Engineer: The site on this bacterial MarR family transcriptional regulator mixes charges of both signs with aromatic and aliphatic side chains. How does a nanobody cover the greasy parts without stranding a charge away from water?

The target is: MLKTVKVHDAVKGEDSISGTGVLVDRLWPRGIAKADLDYDEWFKDVAPSPELRKWWGHDDDSFQEFSRRYRAELDDRESEELTRLLSLAKEGDLTLLFGAADREINHAVVLKDWLEEHLEK

The starting nanobody is: EVKLVESGGGLVQPGGSLRLSCAASGFTVSTADMAWYRQTPGKQRDLVADISSEGYTIYGDSVKGRFTISRDNTKNTVYLQMNSLKPEDTAVYYCTAVYKESPSAISSTLSWGQGTQVTVSS

The predicted pose of the binder on its target:
Amino acid sequence: MLKTVKVHDAVKGEDSISGTGVLVDRLWPRGIAKADLDYDEWFKDVAPSPELRKWWGHDDDSFQEFSRRYRAELDDRESEELTRLLSLAKEGDLTLLFGAADREINHAVVLKDWLEEHLEK
Amino acid sequence: EVKLVESGGGLVQPGGSLRLSCAASGFTVSTADMAWYRQTPGKQRDLVADISSEGYTIYGDSVKGRFTISRDNTKNTVYLQMNSLKPEDTAVYYCTAVYKESPSAISSTLSWGQGTQVTVSS
């Protein structure tokens, strides 16, 4: 089972990490102390490229195009982090941790959908 | 053993400049993402500048155009050039590294330096 959890909600106890918790942001989340976040792994290079992140600027109106471009990056990406993330998703519950303010319009939601499409079920 | 040692902090008047240095050992800065954070008493640590292993840079909004992060791979050192300093820039500045602990490591690891004080006051 895959879910996305905003790190601030996890730290406050307003949401919970199921199974393996993986941080999927490129940068450490603002306002979060390392000791307060109970994550297992940090796969920063599964996040959108710096170029794509800068282009998007977290503009809600362009989220559909952002999603298309991020999926294209994921389709072409040959990384041990992405391979391992897919393996974790197949092995059990996986929680994708993110720092973005909007819980529904962010890269972790796109990544979750991409992973679900690539599972062998 | 990973070690980050900041230097170059001090007291400076508004409008002045400082250059912070972060000497790294135990890993190669060219293969890591390096950053500067700052913290004022009672507040959270905020990103000041980040430079990726590929050379891509990101700056906090309040310092953009005034601060420049750079890397010298021959000295295994990262710098923060701070120009047009304001009293609001007064903080402890921390160097950070995001790196892999071994060639076979998949997950990234975050390390912090001890910090260097910057005080901007007339």

Analyst: All structures here are computed, and the effect of each change is read from a prediction rather than measured. Numbering runs sequentially along each chain, with no antibody scheme.

At the start, the binder's Asp33 forms salt bridges with target Arg26 and Lys44, its Glu54 with Arg26, and its Asp46 with Arg30. Its CDR3 loop lies along target residues Glu41 to Lys44. Each mutant is compared with the parent, the best design so far.

Engineer: Does S108L, in CDR3, push affinity up or down?

Analyst: Far down, by prediction. The binder's Ser108 makes a backbone-to-backbone hydrogen bond with target Trp42 and rests against Trp42 and Lys44. Leucine may disturb that pairing, but the mutant has no reliable placement to inspect.

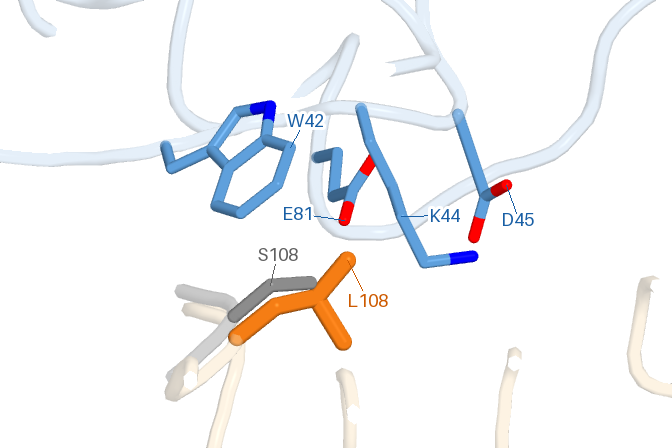
S108L is overlaid on the parent's pose, with the old side chain gray, the new one orange, and target Trp42, Lys44, Asp45 and Glu81 blue. Each close-up shows one of several predicted models, with close polar atoms joined by dashes; the text follows the consensus of the predictions, so the two can differ.

Engineer: True or false: S107L, next door, boosts affinity.

Analyst: False; predicted affinity falls sharply. The binder's Ser107 hydrogen-bonds to target Glu41 and the backbone of Trp42. With leucine, no convincing complex forms, which could reflect either the missing hydroxyl or the added bulk.

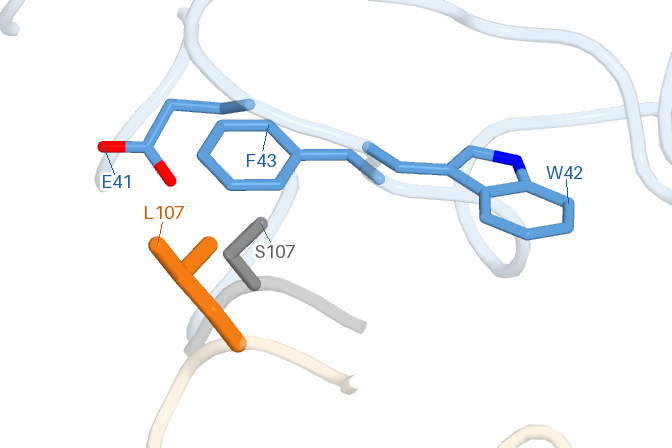
S107L is overlaid on the parent's pose beside target Glu41, Trp42 and Phe43.

Engineer: Sort D50L, in CDR2: stronger binder, weaker binder or no change?

Analyst: Stronger, as modelled, and it becomes the parent. Asp50 sits against target Leu27, which the new leucine only grazes, so extra packing doesn't explain the gain. Removing a charge from beside a hydrophobic group may lower the cost of shedding water.

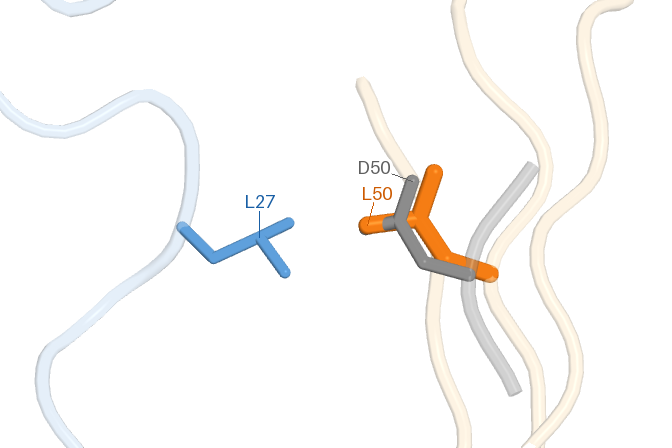
D50L is shown beside target Leu27.

Engineer: Which way does Y56A+S107I move affinity?

Analyst: Steeply down, in the prediction. The parent's Tyr56, in CDR2, leans on target Pro50, while the mutant finds no dependable pose. I suspect position 107, given leucine's effect there, but the two changes aren't separated.

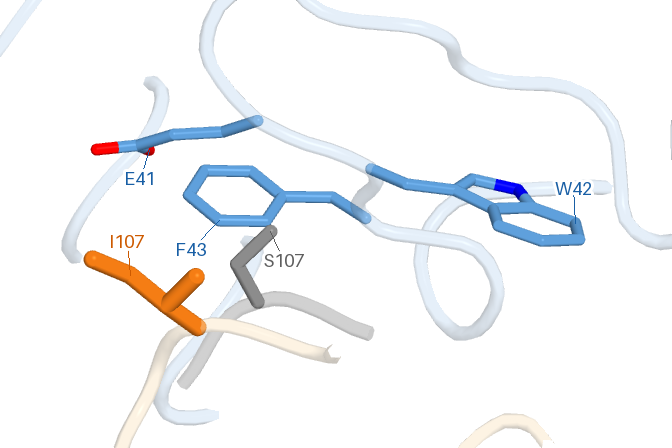
S107I is shown with target Glu41, Trp42 and Phe43.

Engineer: S107V+S108I raises affinity: true or false?

Analyst: False; computed affinity is much lower, and the docking is uncertain. Both serines that lie along target Glu41 and Trp42 become beta-branched, which may crowd the close approach of the two backbones.

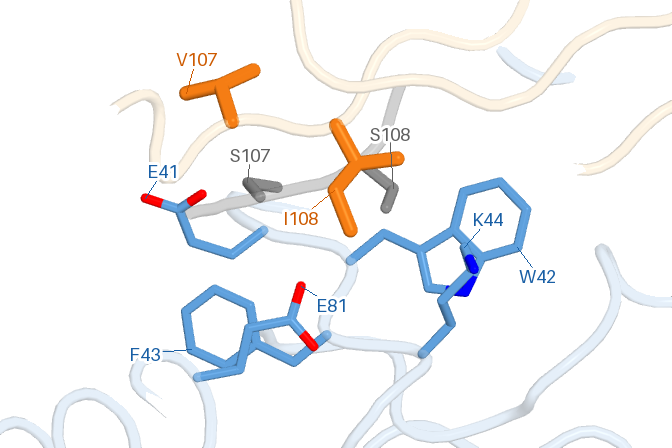
S107V+S108I is shown with target Glu41, Trp42, Phe43 and Lys44.

Engineer: Is I106Q stronger, weaker or unchanged?

Analyst: Weaker, by prediction. In CDR3, Ile106 nestles against target Phe43 and the helix residues Glu80, Glu81 and Arg84. Glutamine keeps only Phe43 and Arg84. Charged side chains have hydrocarbon stems, so this patch may suit a hydrophobic partner better than an amide.

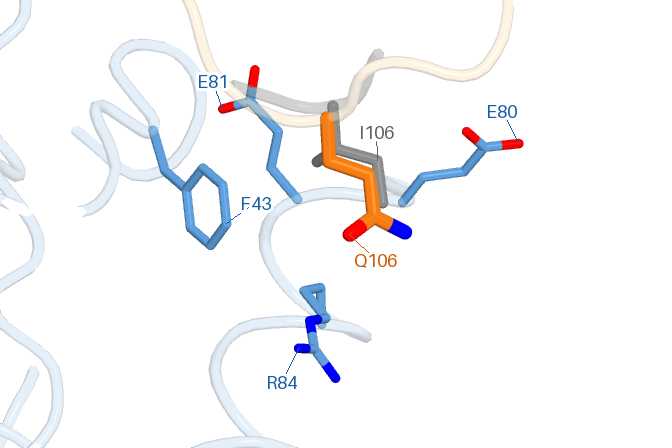
I106Q is shown among target Phe43, Glu80, Glu81 and Arg84.

Engineer: What's your view of D33Y+S52Y, in CDR1 and CDR2: up or down?

Analyst: Predicted affinity goes far down. Asp33's salt bridges to target Arg26 and Lys44 vanish, as does Ser52's faint touch on Arg26. The binder adopts another pose, with Tyr33 near target Arg71 and Asp113, and Tyr52 on Phe63 and Val109. Losing the charged anchor is a plausible cause, though it isn't isolated.

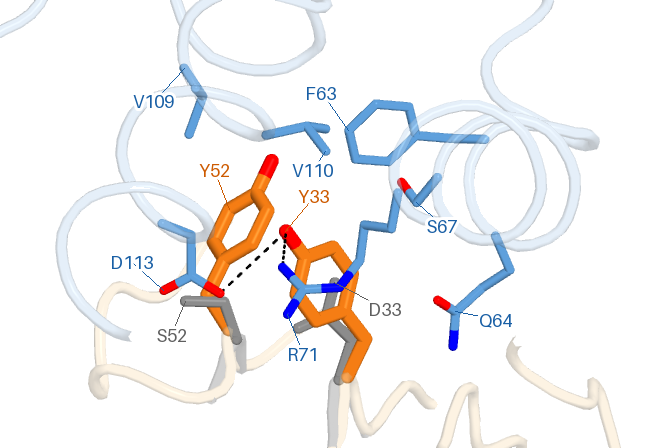
D33Y+S52Y is shown with the parent overlaid on the new pose, near target Phe63, Arg71, Val109 and Asp113.

Engineer: True or false: I106L+S108R tightens binding.

Analyst: False; binding is expected to be far weaker, with no trustworthy pose. Arginine at the binder's 108 might upset the pairing with target Trp42 or repel nearby Lys44. Leucine's own effect can't be read from this pair.

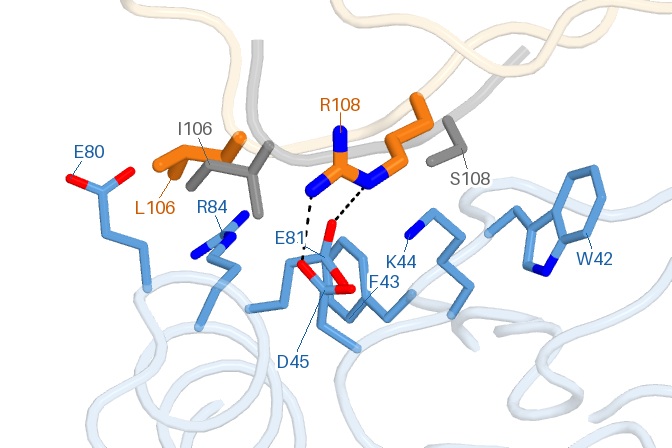
I106L+S108R is shown with target Trp42, Phe43, Lys44, Glu81 and Arg84.

Engineer: Which bin takes S52I: stronger, weaker or no change?

Analyst: No real change in the prediction, so the parent stays. Where serine just brushes target Arg26, isoleucine packs against Arg26 and Pro50, and binder Thr109 gains a hydrogen bond to target Lys34. Added contacts evidently needn't improve a design.

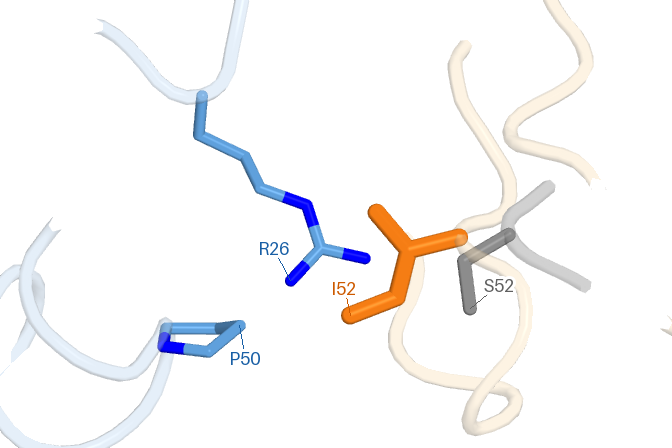
S52I is shown beside target Arg26 and Pro50.

Engineer: Does S107G send affinity up or down?

Analyst: Neither, it seems from the prediction. Glycine gives up serine's hydrogen bonds to target Glu41 and Trp42 and merely skims the surface. That suggests those bonds are dispensable, and that leucine's trouble here is size.

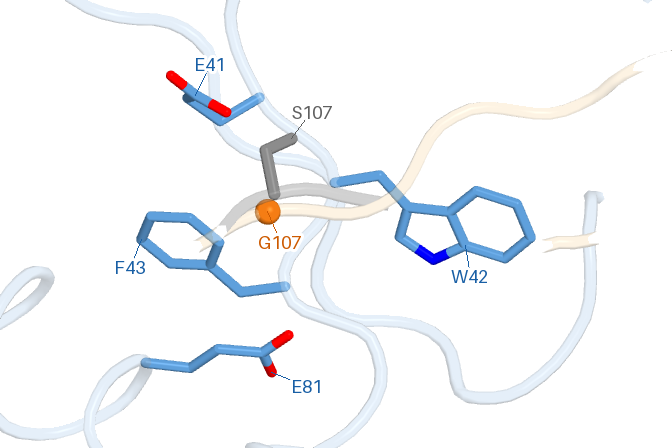
S107G is shown with target Glu41, Trp42, Phe43 and Glu81.

Engineer: Is it true that S107E improves affinity?

Analyst: No, modelled affinity drops heavily, and the binder has no settled position. Glutamate is larger than serine and would bring a negative charge up to target Glu41, so crowding and repulsion may both contribute.

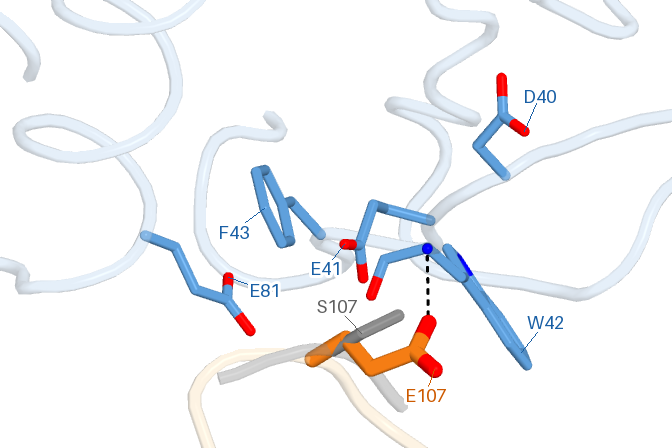
S107E is shown near target Asp40, Glu41, Trp42 and Glu81.

Engineer: How would you sort I106P: stronger, weaker or level?

Analyst: Weaker, as computed. Like glutamine, proline holds on to target Phe43 and Arg84 but loses Glu80 and Glu81. Its short ring probably fills the patch less fully, and it also constrains the loop's backbone.

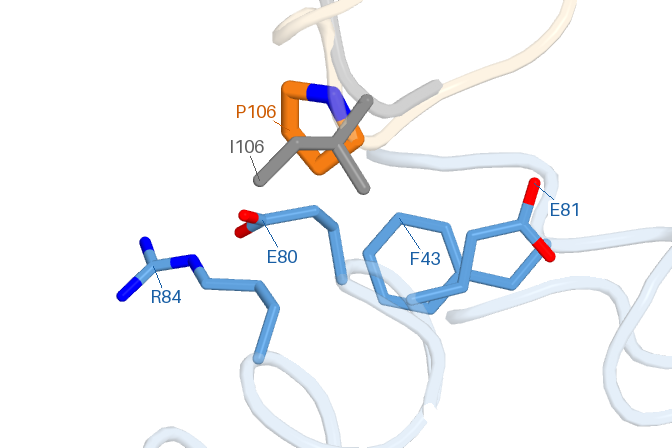
I106P is shown among target Phe43, Glu80, Glu81 and Arg84.

Engineer: Up or down for S52W+S107H?

Analyst: Down a long way, by prediction. Trp52 reaches target Arg26 and Pro50, much as isoleucine does. His107 trades serine's contacts with target Glu41 and Trp42 for packing against Phe43, and binder Asp46 loses its bridge to target Arg30. Bulk at 107 is again the likelier culprit.

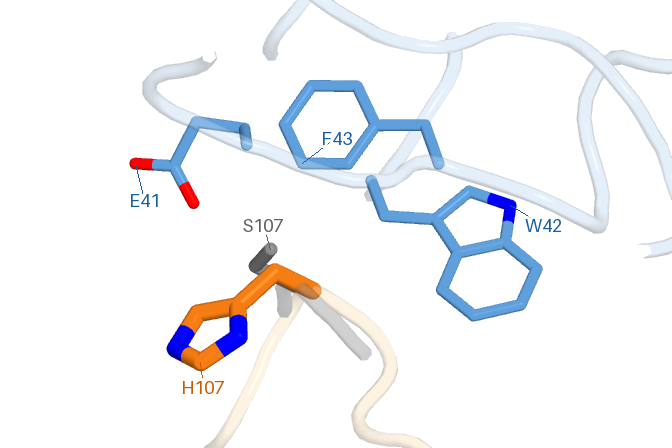
S107H is shown with target Glu41, Trp42 and Phe43.

Engineer: True or false: S108W+L110D, both in CDR3, boosts affinity.

Analyst: False; predicted affinity stays about level. Trp108 keeps the backbone bond to target Trp42, lies against Trp42 and Lys44, and hydrogen-bonds to Glu81. Asp110 gives up leucine's packing on target Trp28 and forms a salt bridge with Lys34. Gains and losses may cancel, but a large residue can fit at 108, at least in this pairing.

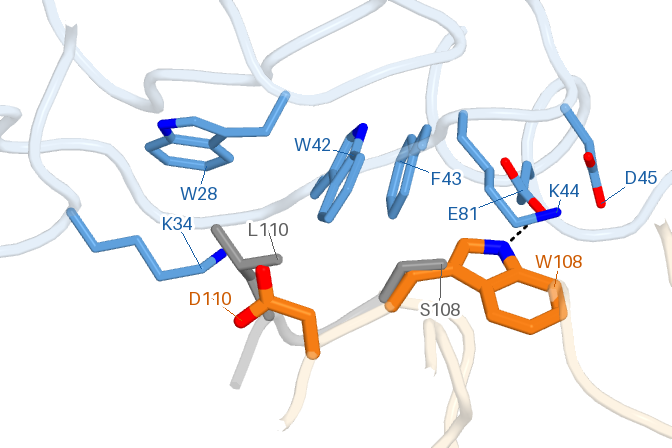
S108W+L110D is shown with target Trp28, Lys34, Trp42, Lys44 and Glu81.

Engineer: Stronger, weaker or no change for I106R+L110I?

Analyst: No appreciable change is predicted. Arg106 loses target Glu81 but retains Phe43, Glu80 and Arg84, despite sharing Arg84's charge. Its long stem may stand in for isoleucine. Ile110 still covers target Trp28.

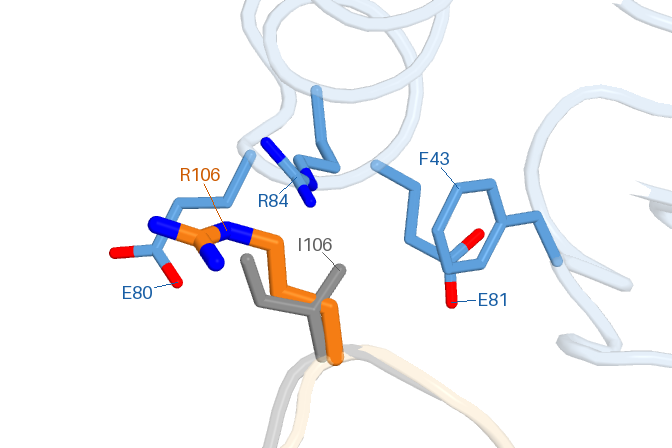
I106R is shown among target Phe43, Glu80, Glu81 and Arg84.

Engineer: Where does L50F+I106L take affinity?

Analyst: Up, as modelled, and both changes enter the parent. Phe50 packs against target Leu27, which Leu50 hardly reaches, while Leu106 keeps all of isoleucine's partners. Binder Tyr56 also gains contact with target Glu51 and Lys54. The ring's longer reach is an appealing explanation, but neither change appears alone.

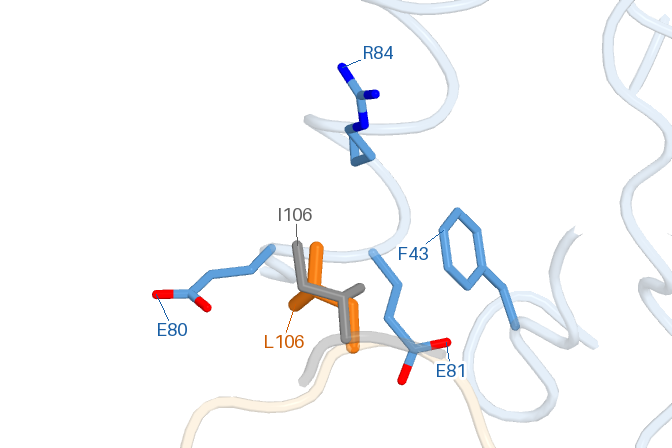
I106L is shown among target Phe43, Glu80, Glu81 and Arg84.

Engineer: S107M+S108F strengthens binding: true or false?

Analyst: False; predicted binding is far weaker. The parent's serines fit along target Glu41, Trp42 and Lys44, whereas the mutant can't be placed with confidence. Methionine fits the pattern of excess bulk at 107, and phenylalanine's share is unknown.

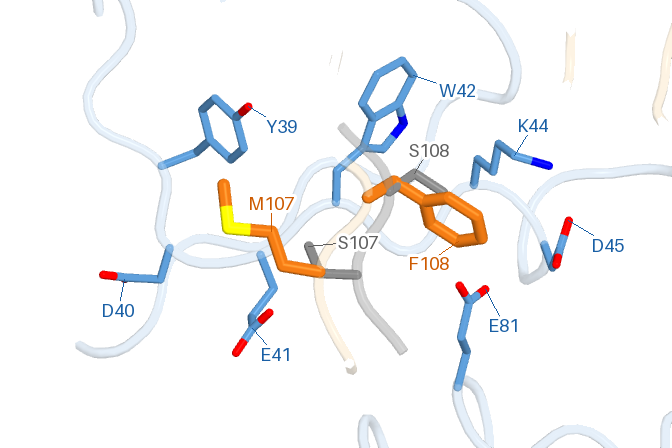
S107M+S108F is shown with target Glu41, Trp42, Lys44 and Glu81.

Engineer: Sort Y56A+A105S: stronger, weaker or no change?

Analyst: Stronger, by prediction, so it becomes the parent. Ala56 keeps target Pro50 but loses Glu51 and Lys54. Meanwhile, binder Thr57 gains a backbone hydrogen bond to Lys54, Ile58 meets Pro50, and Thr109 bonds to target Lys34. Removing the ring may let CDR2 settle closer. Position 105, in CDR3, has no steady target contact before or after, though it could act indirectly. The result also points toward S107I as the problem in Y56A+S107I.

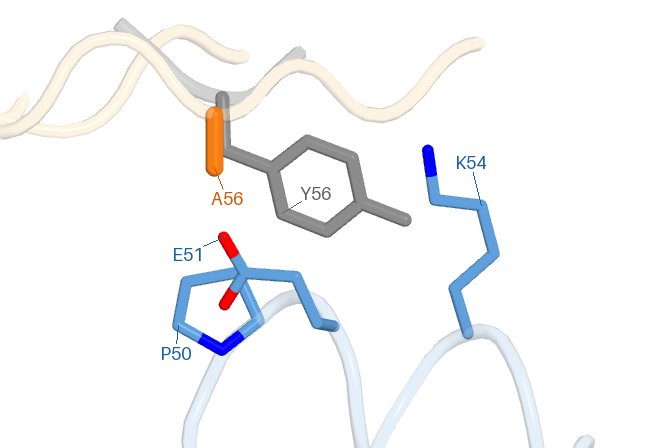
Y56A is shown beside target Pro50, Glu51 and Lys54.

Engineer: Which design comes out best overall?

Analyst: The one carrying D50F+Y56A+A105S+I106L, which has a confidently modelled interface and is predicted to bind far better than the start.

Its sequence is: EVKLVESGGGLVQPGGSLRLSCAASGFTVSTADMAWYRQTPGKQRDLVAFISSEGATIYGDSVKGRFTISRDNTKNTVYLQMNSLKPEDTAVYYCTAVYKESPSSLSSTLSWGQGTQVTVSS

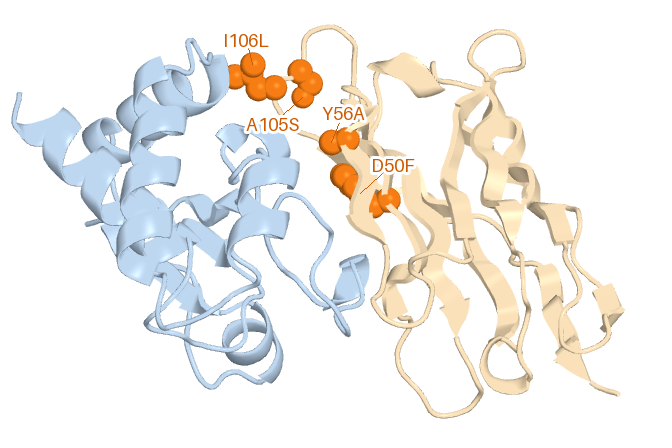
The final complex shows the target in pale blue and the binder in pale orange, with the side chains of D50F+Y56A+A105S+I106L as orange spheres.

Engineer: So what does this target want from a binder?

Analyst: The predictions favor a CDR3 that pairs its backbone with target Trp42. Binder position 107 should stay tiny, serine or glycine, since every mutant with something larger there fares far worse. Serine is the dependable choice at 108, where the only replacement tolerated is tryptophan alongside L110D. At 106, isoleucine or leucine spans target Phe43 and the neighboring helix, while glutamine and proline fall short.

In CDR2, they favor a hydrophobic residue at 50, facing target Leu27, and accommodate a small one at 56, near target Pro50. The best design also keeps its acidic Asp33, Asp46 and Glu54 opposite the target's basic residues, although none is changed in isolation. Above all, the predictions argue against bulk or negative charge at 107, leucine at 108, and tyrosines placed together at 33 and 52.